The starting design is a 64-residue minibinder modelled against protein-L-isoaspartate O-methyltransferase from an unclassified alphaproteobacterium. It lays its second helix across a patch of target strands and the loops around them.

Target sequence: MTDFNVMRSNMVEGQILPNKITDPRLIDVLSRLPREAFVAPDQRSVAYVDDDIKIASDRYLMEPMVLARLLQALAPGPDDVSLYIGCGSGYGVAVLASLCNTVIGLECDAKLLARASELFLELEIDNAVAVAGSLDKGYAEQGPYDSVFIEGAVEHVPSVILDQLVEGGRLAAVIRSGKSLGEATIIKRVGGRYGRRVIFDAAASDLPGFKVAPGFKFVTR

Starting design: NEEVKQAMKRAEILIGLKNMDVSIQIVFLKIPLSKLRAFERKGYDVSDIIRQVEEALEKVKAER

Backbone model:
């Protein structure tokens, strides 16, 4: 019998606590939430490894340490209305839902969206919902947001998503501009402008739909 | 204050929404509730609309 409680405790002690995660609300939810429920049945034995887990074609559940550090740096407040881009099967949404008032999980894959919705119901998460849409458009219908989280590496953050932040709102993403390793980054809206701060270097699988247009390739004219 | 008026108007629209999945409706009602409570803490008179959203939320939860 696989003991997922032991695996979860080992993740917290071996990956979370040693890597500067100190928020007790975040540590508590990571100690309790069944990460194994958010992966395919044949991958449950590796649900707690320190790596991304493939959950669909070109889609990954972010490794625990990167997810936790970015969520802590995002610093969601208990009154925050948050957007989670790339909901996947819903694990990161469920973690964020423990830290804030409400989470909208945006997902473009219908099977992932359905699975996330099932899990929110099964786990009695009543302050999160999975909604369908293109990931690079955000979800303006319920915006603006106090916090935005992008789960996966992106080449840039589209201005249409940044414009969905409230004044003083924050966005967390791993930004990878042709490097092999991304930059875990916080972007904050202040005075109608966007400041950014790199927190750490992070390995993360790409989130599809965020490529920069190729018009920047030409140097001969 | 236009932000307060917009939050109240949105709450009225969401209270009247039909033909929506119950789980989605529950979350959508919580968004304006959170914003209106923040305005109430700032001293704006939004108590009546908060009560209406809370009543709508309890009705929707009972229909699950």

Along that helix, the binder's Ile24, Val27, Phe28 and Ile31 rest on a partly hydrophobic target surface that includes Val81, Ile104 and Val129. Binder Lys30 forms a salt bridge with target Asp126, while binder Ser34 and Arg41 engage target Asp79. From the first helix, Arg10 hydrogen-bonds to target Glu141, Gln142 and Gly143.

All structures and binding effects here are computed, not measured, and may be mistaken. Each round mutates the binder and compares it with the template, the best design so far.

## Round 1: Phe28Leu

Phe28 lies against target Ile104, Tyr139 and Gln142. What happens when leucine replaces it?

Result: The variant is expected to be a weaker binder, and the template stays. The model cannot place it reliably. Leucine is hydrophobic too, but probably lacks the reach and flat face of the ring.

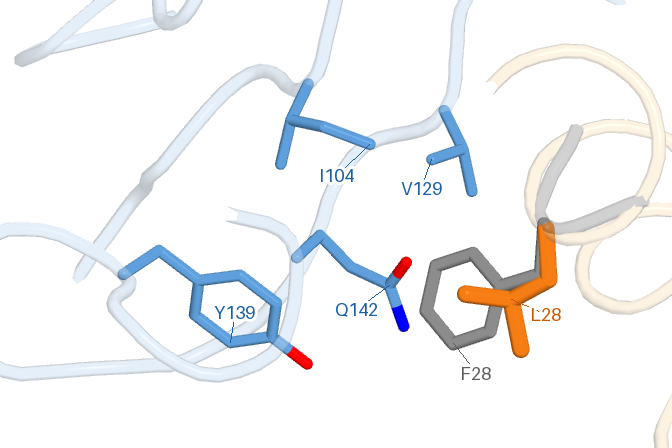
Phe28Leu laid onto the template's pose near target Ile104, Tyr139 and Gln142, with the old side chain gray, the new one orange and target residues blue. Throughout, dashed lines are the polar contacts of just the one model drawn; the description keeps to bonds found in a majority of the models.

## Round 2: Asp21Pro

Asp21 sits in a binder loop and has no lasting contact with the target. Does proline there make a difference?

Result: This design scores above the template and replaces it. Pro21 also stays clear of the target, but binder Lys35 gains hydrogen bonds to the backbone of target Gln142 and Gly143. Proline may stiffen the loop leading into the binding helix, an indirect effect that the contacts cannot confirm.

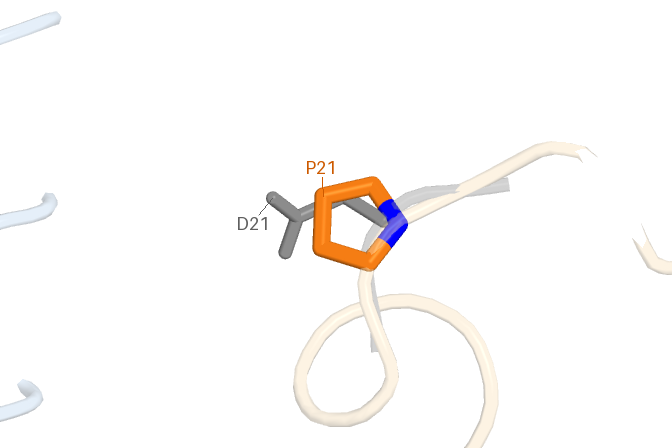
Asp21Pro, with no target residue close enough to draw.

## Round 3: Ile26Arg + Phe28Asn

Ile26 only grazes target Asp126, while Phe28 now covers target Ile104, Val129, Val131 and Gln142. How do polar side chains fare at both positions?

Result: The pair scores far below the template, with no dependable pose, and is dropped. Small, polar asparagine plausibly leaves the hydrophobic patch uncovered, though the arginine could share the blame.

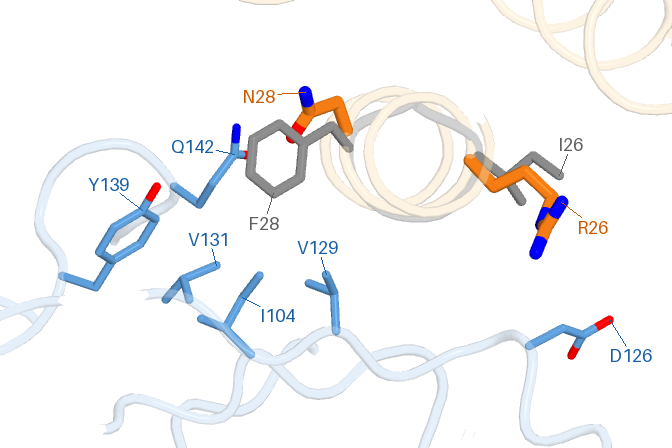
Ile26Arg + Phe28Asn laid onto the template's pose near target Ile104, Asp126, Val129 and Gln142.

## Round 4: Phe28Tyr + Ser34Val

Phe28 still covers that patch, and Ser34 hydrogen-bonds to the backbone of target Asp79. What follows from adding a hydroxyl at one position and removing it at the other?

Result: The design is expected to be a much stronger binder and becomes the template. Tyr28 stays against target Ile104 and Gln142, leaves Val129 and Val131, and hydrogen-bonds to Tyr139. Val34 trades the serine's bond for close contact with target Asp79 and Asn101, and binder Lys35 loses its bond to Gln142. A ring with a polar anchor and a snugger fit at 34 could both contribute.

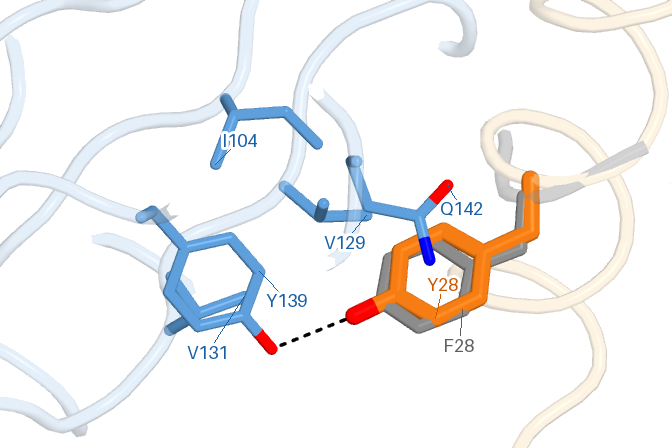
Phe28Tyr with target Ile104, Val129, Val131, Tyr139 and Gln142.

## Round 5: Ile31Thr

Ile31 nestles among target Val81, Thr102, Ile104 and Gln142. Can threonine, which is also branched, stand in?

Result: A much weaker binder is expected, with no convincing placement, so Ile31 stays. Threonine is shorter and probably brings a hydroxyl into a spot better suited to hydrocarbon.

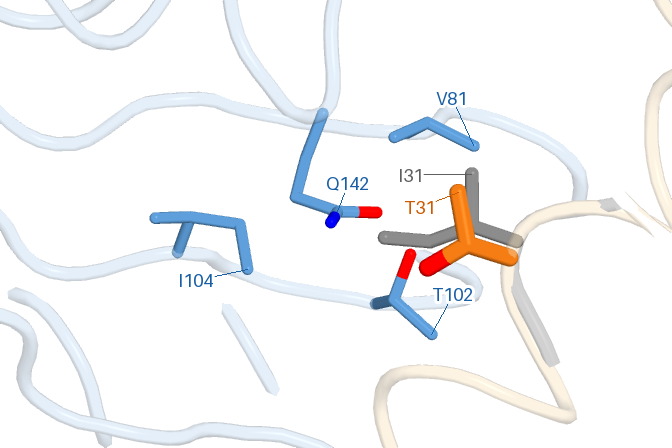
Ile31Thr laid onto the template's pose among target Val81, Thr102, Ile104 and Gln142.

## Round 6: Val27Phe + Arg64Asn

Val27 sits against target Thr102, Asn127, Ala128 and Val129. The binder's last residue, Arg64, forms a salt bridge with target Asp126 in this template. What do a ring and a neutral amide do here?

Result: The variant scores far below the template and is set aside. Its position on the target is uncertain. Phenylalanine may be too bulky for the valine's space, and asparagine cannot form the salt bridge, so either could be responsible.

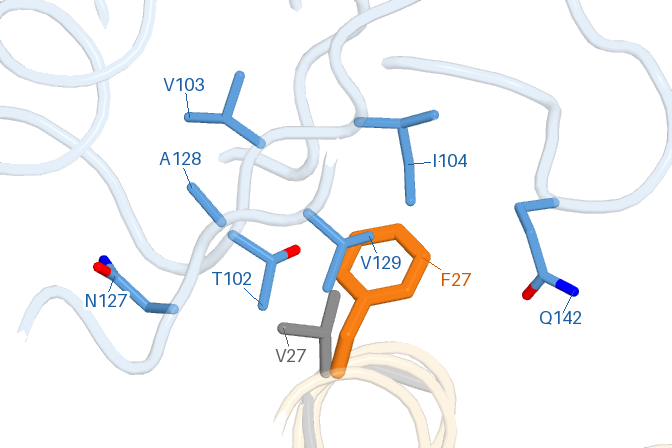
Val27Phe laid onto the template's pose near target Thr102, Asn127, Ala128 and Val129.

## Round 7: Arg10His + Arg64Lys

Arg10 hydrogen-bonds to the backbone of target Gly143, and Arg64 pairs with target Asp126. Are these arginines replaceable by histidine and lysine?

Result: This is expected to be a far weaker binder, and both arginines remain. No trustworthy pose emerges. Histidine may fall short of the target backbone, while lysine keeps the charge but changes the bonding geometry. The two effects cannot be separated.

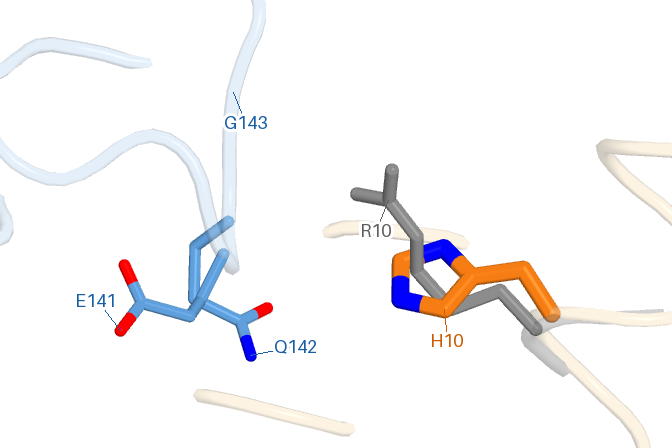
Arg10His laid onto the template's pose near target Glu141, Gln142 and Gly143.

## Round 8: Ile24Thr + Ile31Val

Ile24 touches target Val129, and Ile31 fills the space by target Val81, Thr102, Ile104 and Gln142. What if both are shortened?

Result: The template holds, as the variant scores far below it and finds no settled pose. Valine may underfill the site at 31, as threonine seemed to, but the mutation at 24 could also matter.

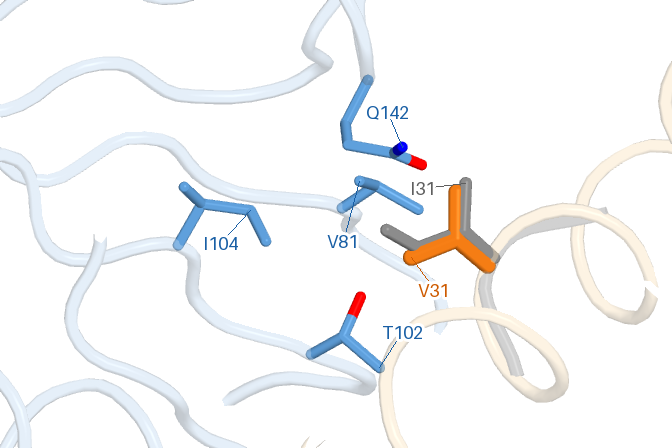
Ile31Val laid onto the template's pose among target Val81, Thr102, Ile104 and Gln142.

## Round 9: Arg10Met + Ile31Leu

Arg10 bonds to the backbone of target Gly143, and Ile31 occupies its site beside target Ile104. How do substitutes of similar size perform?

Result: The pair is expected to be a much weaker binder and is discarded. The model is unsure where it sits. Methionine cannot donate the arginine's hydrogen bond, and leucine branches at a different carbon, so either may disturb the fit.

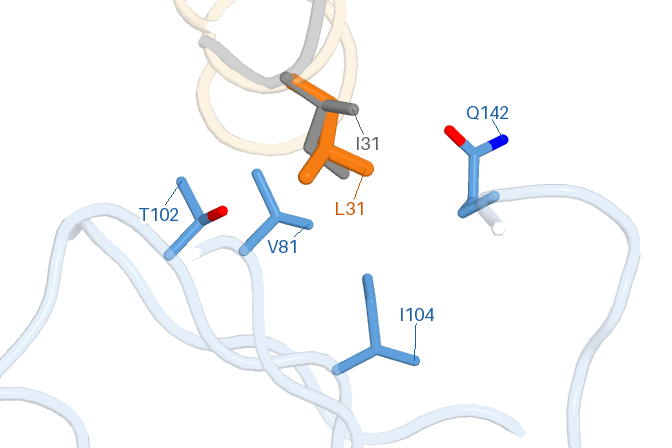
Ile31Leu laid onto the template's pose among target Val81, Thr102, Ile104 and Gln142.

## Round 10: Lys30Val

Lys30 makes a salt bridge with target Asp126. What does a short hydrophobic residue do in its place?

Result: Lys30Val scores far below the template and cannot be docked with confidence, so lysine stays. The likely cost is the charge pair, although valine is also less comfortable in a helix.

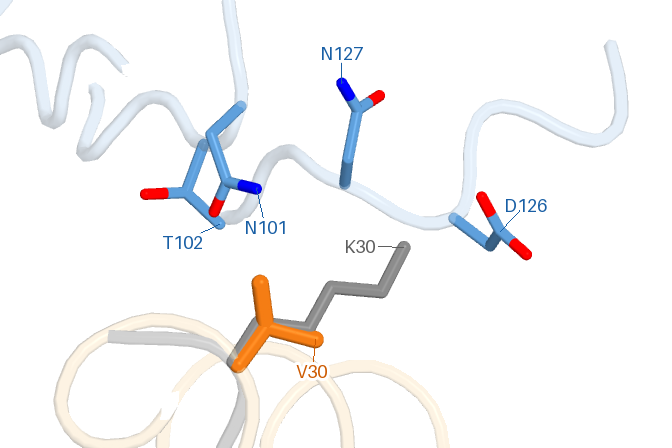
Lys30Val laid onto the template's pose near target Asn101, Thr102, Asp126 and Asn127.

## Round 11: Lys35Trp + Arg64Lys

Lys35 now hydrogen-bonds to the backbone of target Pro144, and Arg64 still pairs with target Asp126. How do tryptophan and lysine compare?

Result: A far weaker binder is expected, and neither mutation is kept. The pose is unreliable. Tryptophan may be a poor substitute for a flexible amine beside this target loop. However, Arg64Lys has now appeared in two poor variants and may contribute.

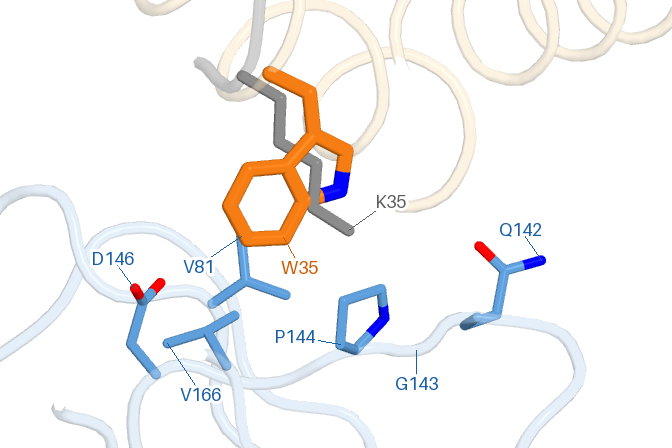
Lys35Trp near target Val81, Gln142, Gly143, Pro144 and Asp146.

## Round 12: Val34Gln + Gln52Arg

Val34 leans on target Asp79 and Asn101. Gln52, in the binder's third helix, makes no regular target contact. What comes of lengthening both?

Result: The design scores far below the template, lacks a credible pose and is dropped. Flexible glutamine may fit less neatly than compact valine, though an indirect effect of Arg52 remains possible.

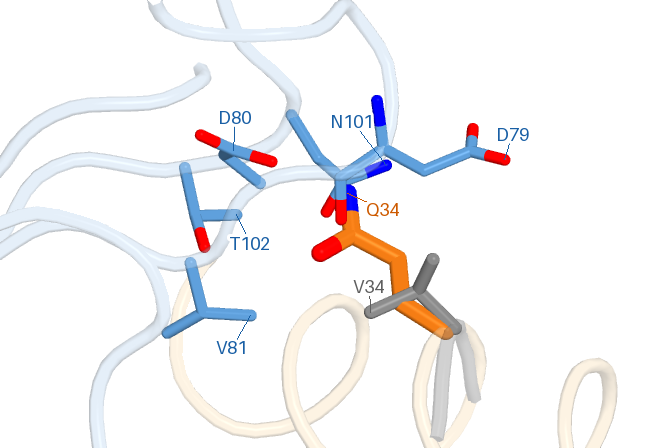
Val34Gln laid onto the template's pose near target Asp79, Val81 and Asn101.

## Round 13: Ile26Asn + Val34Ala

Ile26 just brushes target Asp126, while Val34 meets target Asp79 and Asn101. What happens with less hydrophobic bulk at each?

Result: The variant is expected to be a much weaker binder, so the template is unchanged. Its placement is again doubtful. Alanine may leave a gap at 34, and losing Ile26 might unsettle the binder's own fold.

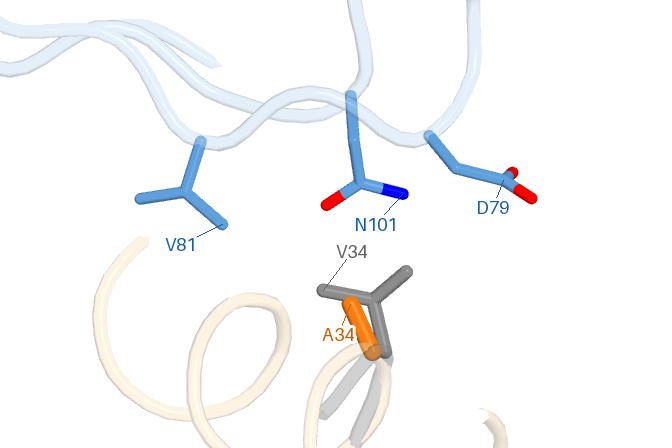
Val34Ala laid onto the template's pose near target Asp79, Val81 and Asn101.

## Round 14: Ala38Lys

Ala38, one helical turn beyond Val34, has no consistent target contact. What does a long, positively charged side chain do there?

Result: Ala38Lys scores above the template and is carried forward. Lys38 lies along target Asp79, hydrogen-bonds to its backbone and forms a salt bridge with target Asp146. Binder Lys35 regains its bond to Gln142, while Arg10 loses its bond to Gly143 and Tyr28 its contact with Ile104. Reaching an acidic patch that alanine could not touch probably outweighs these losses.

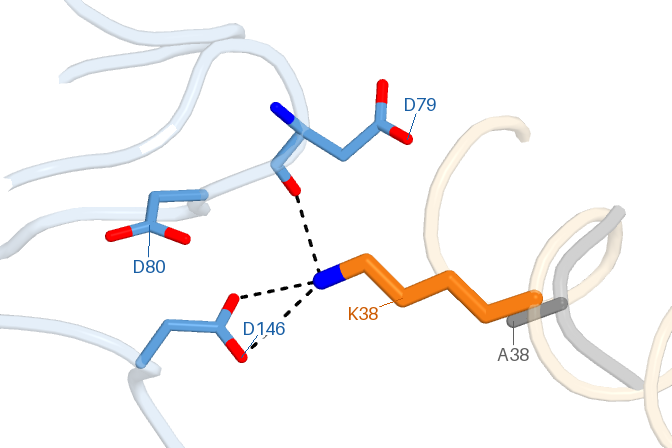
Ala38Lys with target Asp79, Asp80 and Asp146.

## Round 15: Ile31Leu + Lys35Arg

Ile31 contacts target Val81, Thr102, Ile104 and Gln142. Lys35 touches target Val81 and bonds to the backbone of Gln142, Gly143 and Pro144. How do two conservative swaps fare?

Result: This design is expected to be a weaker binder and is not kept. Leu31 retains the same neighbours, but Arg35 lacks the bond to Gly143, and binder Lys30 loses touch with target Thr102. Lysine's compact tip may suit this loop better, or leucine may fit less closely. Since Leu31 can occupy the site, Arg10Met may have mattered in round 9, though the template differed.

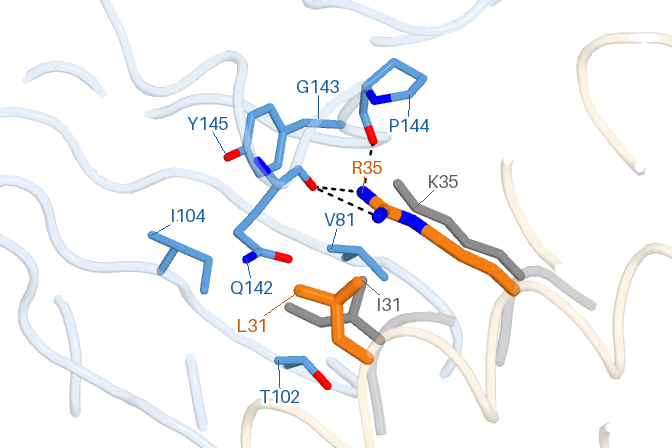
Ile31Leu + Lys35Arg with target Val81, Thr102, Ile104, Gln142, Gly143 and Pro144.

## Round 16: Ile24Gln + Pro32Val

Ile24 rests on target Val129, and Pro32 sits within the binding helix without a stable target contact. What is the effect of glutamine and valine?

Result: The pair scores above the template and takes its place. Gln24 still touches Val129, and Val32 stays off the target. Elsewhere, binder Val27 gains contact with target Thr102, Tyr28 returns to Ile104, and Lys30 bonds to the backbone of Asp126, while Lys35 leaves Val81. Removing a proline may let the helix seat more evenly, but neither mutation is tested alone.

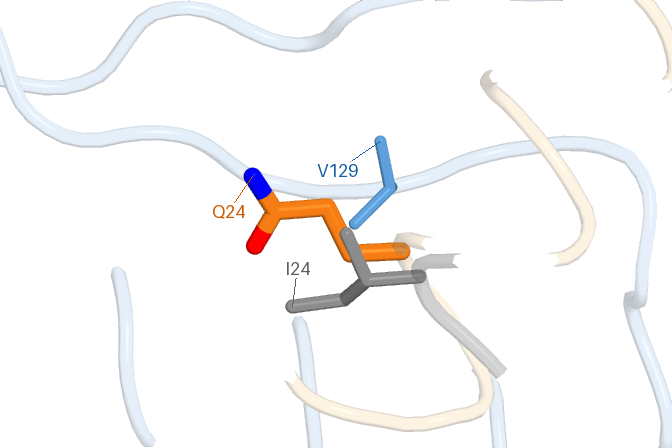
Ile24Gln beside target Val129.

## Round 17: Lys30Glu + Arg41Tyr

Lys30 touches target Thr102 and holds Asp126 by a salt bridge and a backbone hydrogen bond. Arg41 pairs with target Asp79. What happens when one charge is reversed and the other removed?

Result: A much weaker binder is expected, and the template stands. Neither new residue keeps a steady hold on the target, and the pose shifts. Binder Val27 loses target Thr102 and Ala128, and Ile31 loses Gln142. Glutamate probably repels Asp126, while tyrosine cannot replace the charge pair with Asp79.

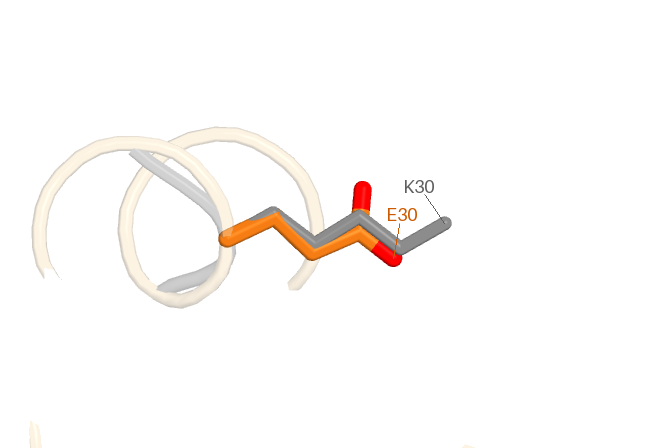
Lys30Glu with the old binder laid onto the new pose and no target residue close enough to draw.

## What the target favors

The best design comes from round 16 and carries Asp21Pro + Ile24Gln + Phe28Tyr + Pro32Val + Ser34Val + Ala38Lys. It scores far above the start, and its interface is predicted with confidence.

Final design: NEEVKQAMKRAEILIGLKNMPVSQQIVYLKIVLVKLRKFERKGYDVSDIIRQVEEALEKVKAER

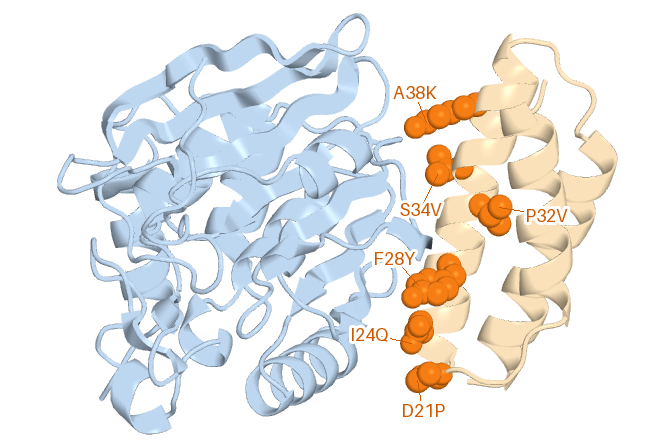
The final complex, with the target pale blue, the binder pale orange and side chains that differ from the start as orange spheres.

The predictions favor a single helix with a closely fitted hydrophobic centre. Binder position 31 does best with isoleucine against target Val81, Thr102 and Ile104. Position 28 favors an aromatic ring, with tyrosine able to bond to target Tyr139. Compact valines serve at 27 and 34, and position 24 can meet target Val129 with isoleucine or glutamine.

Around that centre, the predictions favor positive side chains on the binder: Lys30 for target Asp126, Lys38 for Asp146, Arg41 for Asp79, and Lys35 for the backbone from Gln142 to Pro144. Proline helps in the loop at 21, while the best design does without it inside the helix.

The clearest things to avoid are a smaller, non-aromatic residue at 28, a small polar one at 31 and loss of the positive charge at 30. Paired mutations also suggest caution about bulk at 27 or 35, resizing Val34, and replacing Ile26, Arg10, Arg41 or Arg64.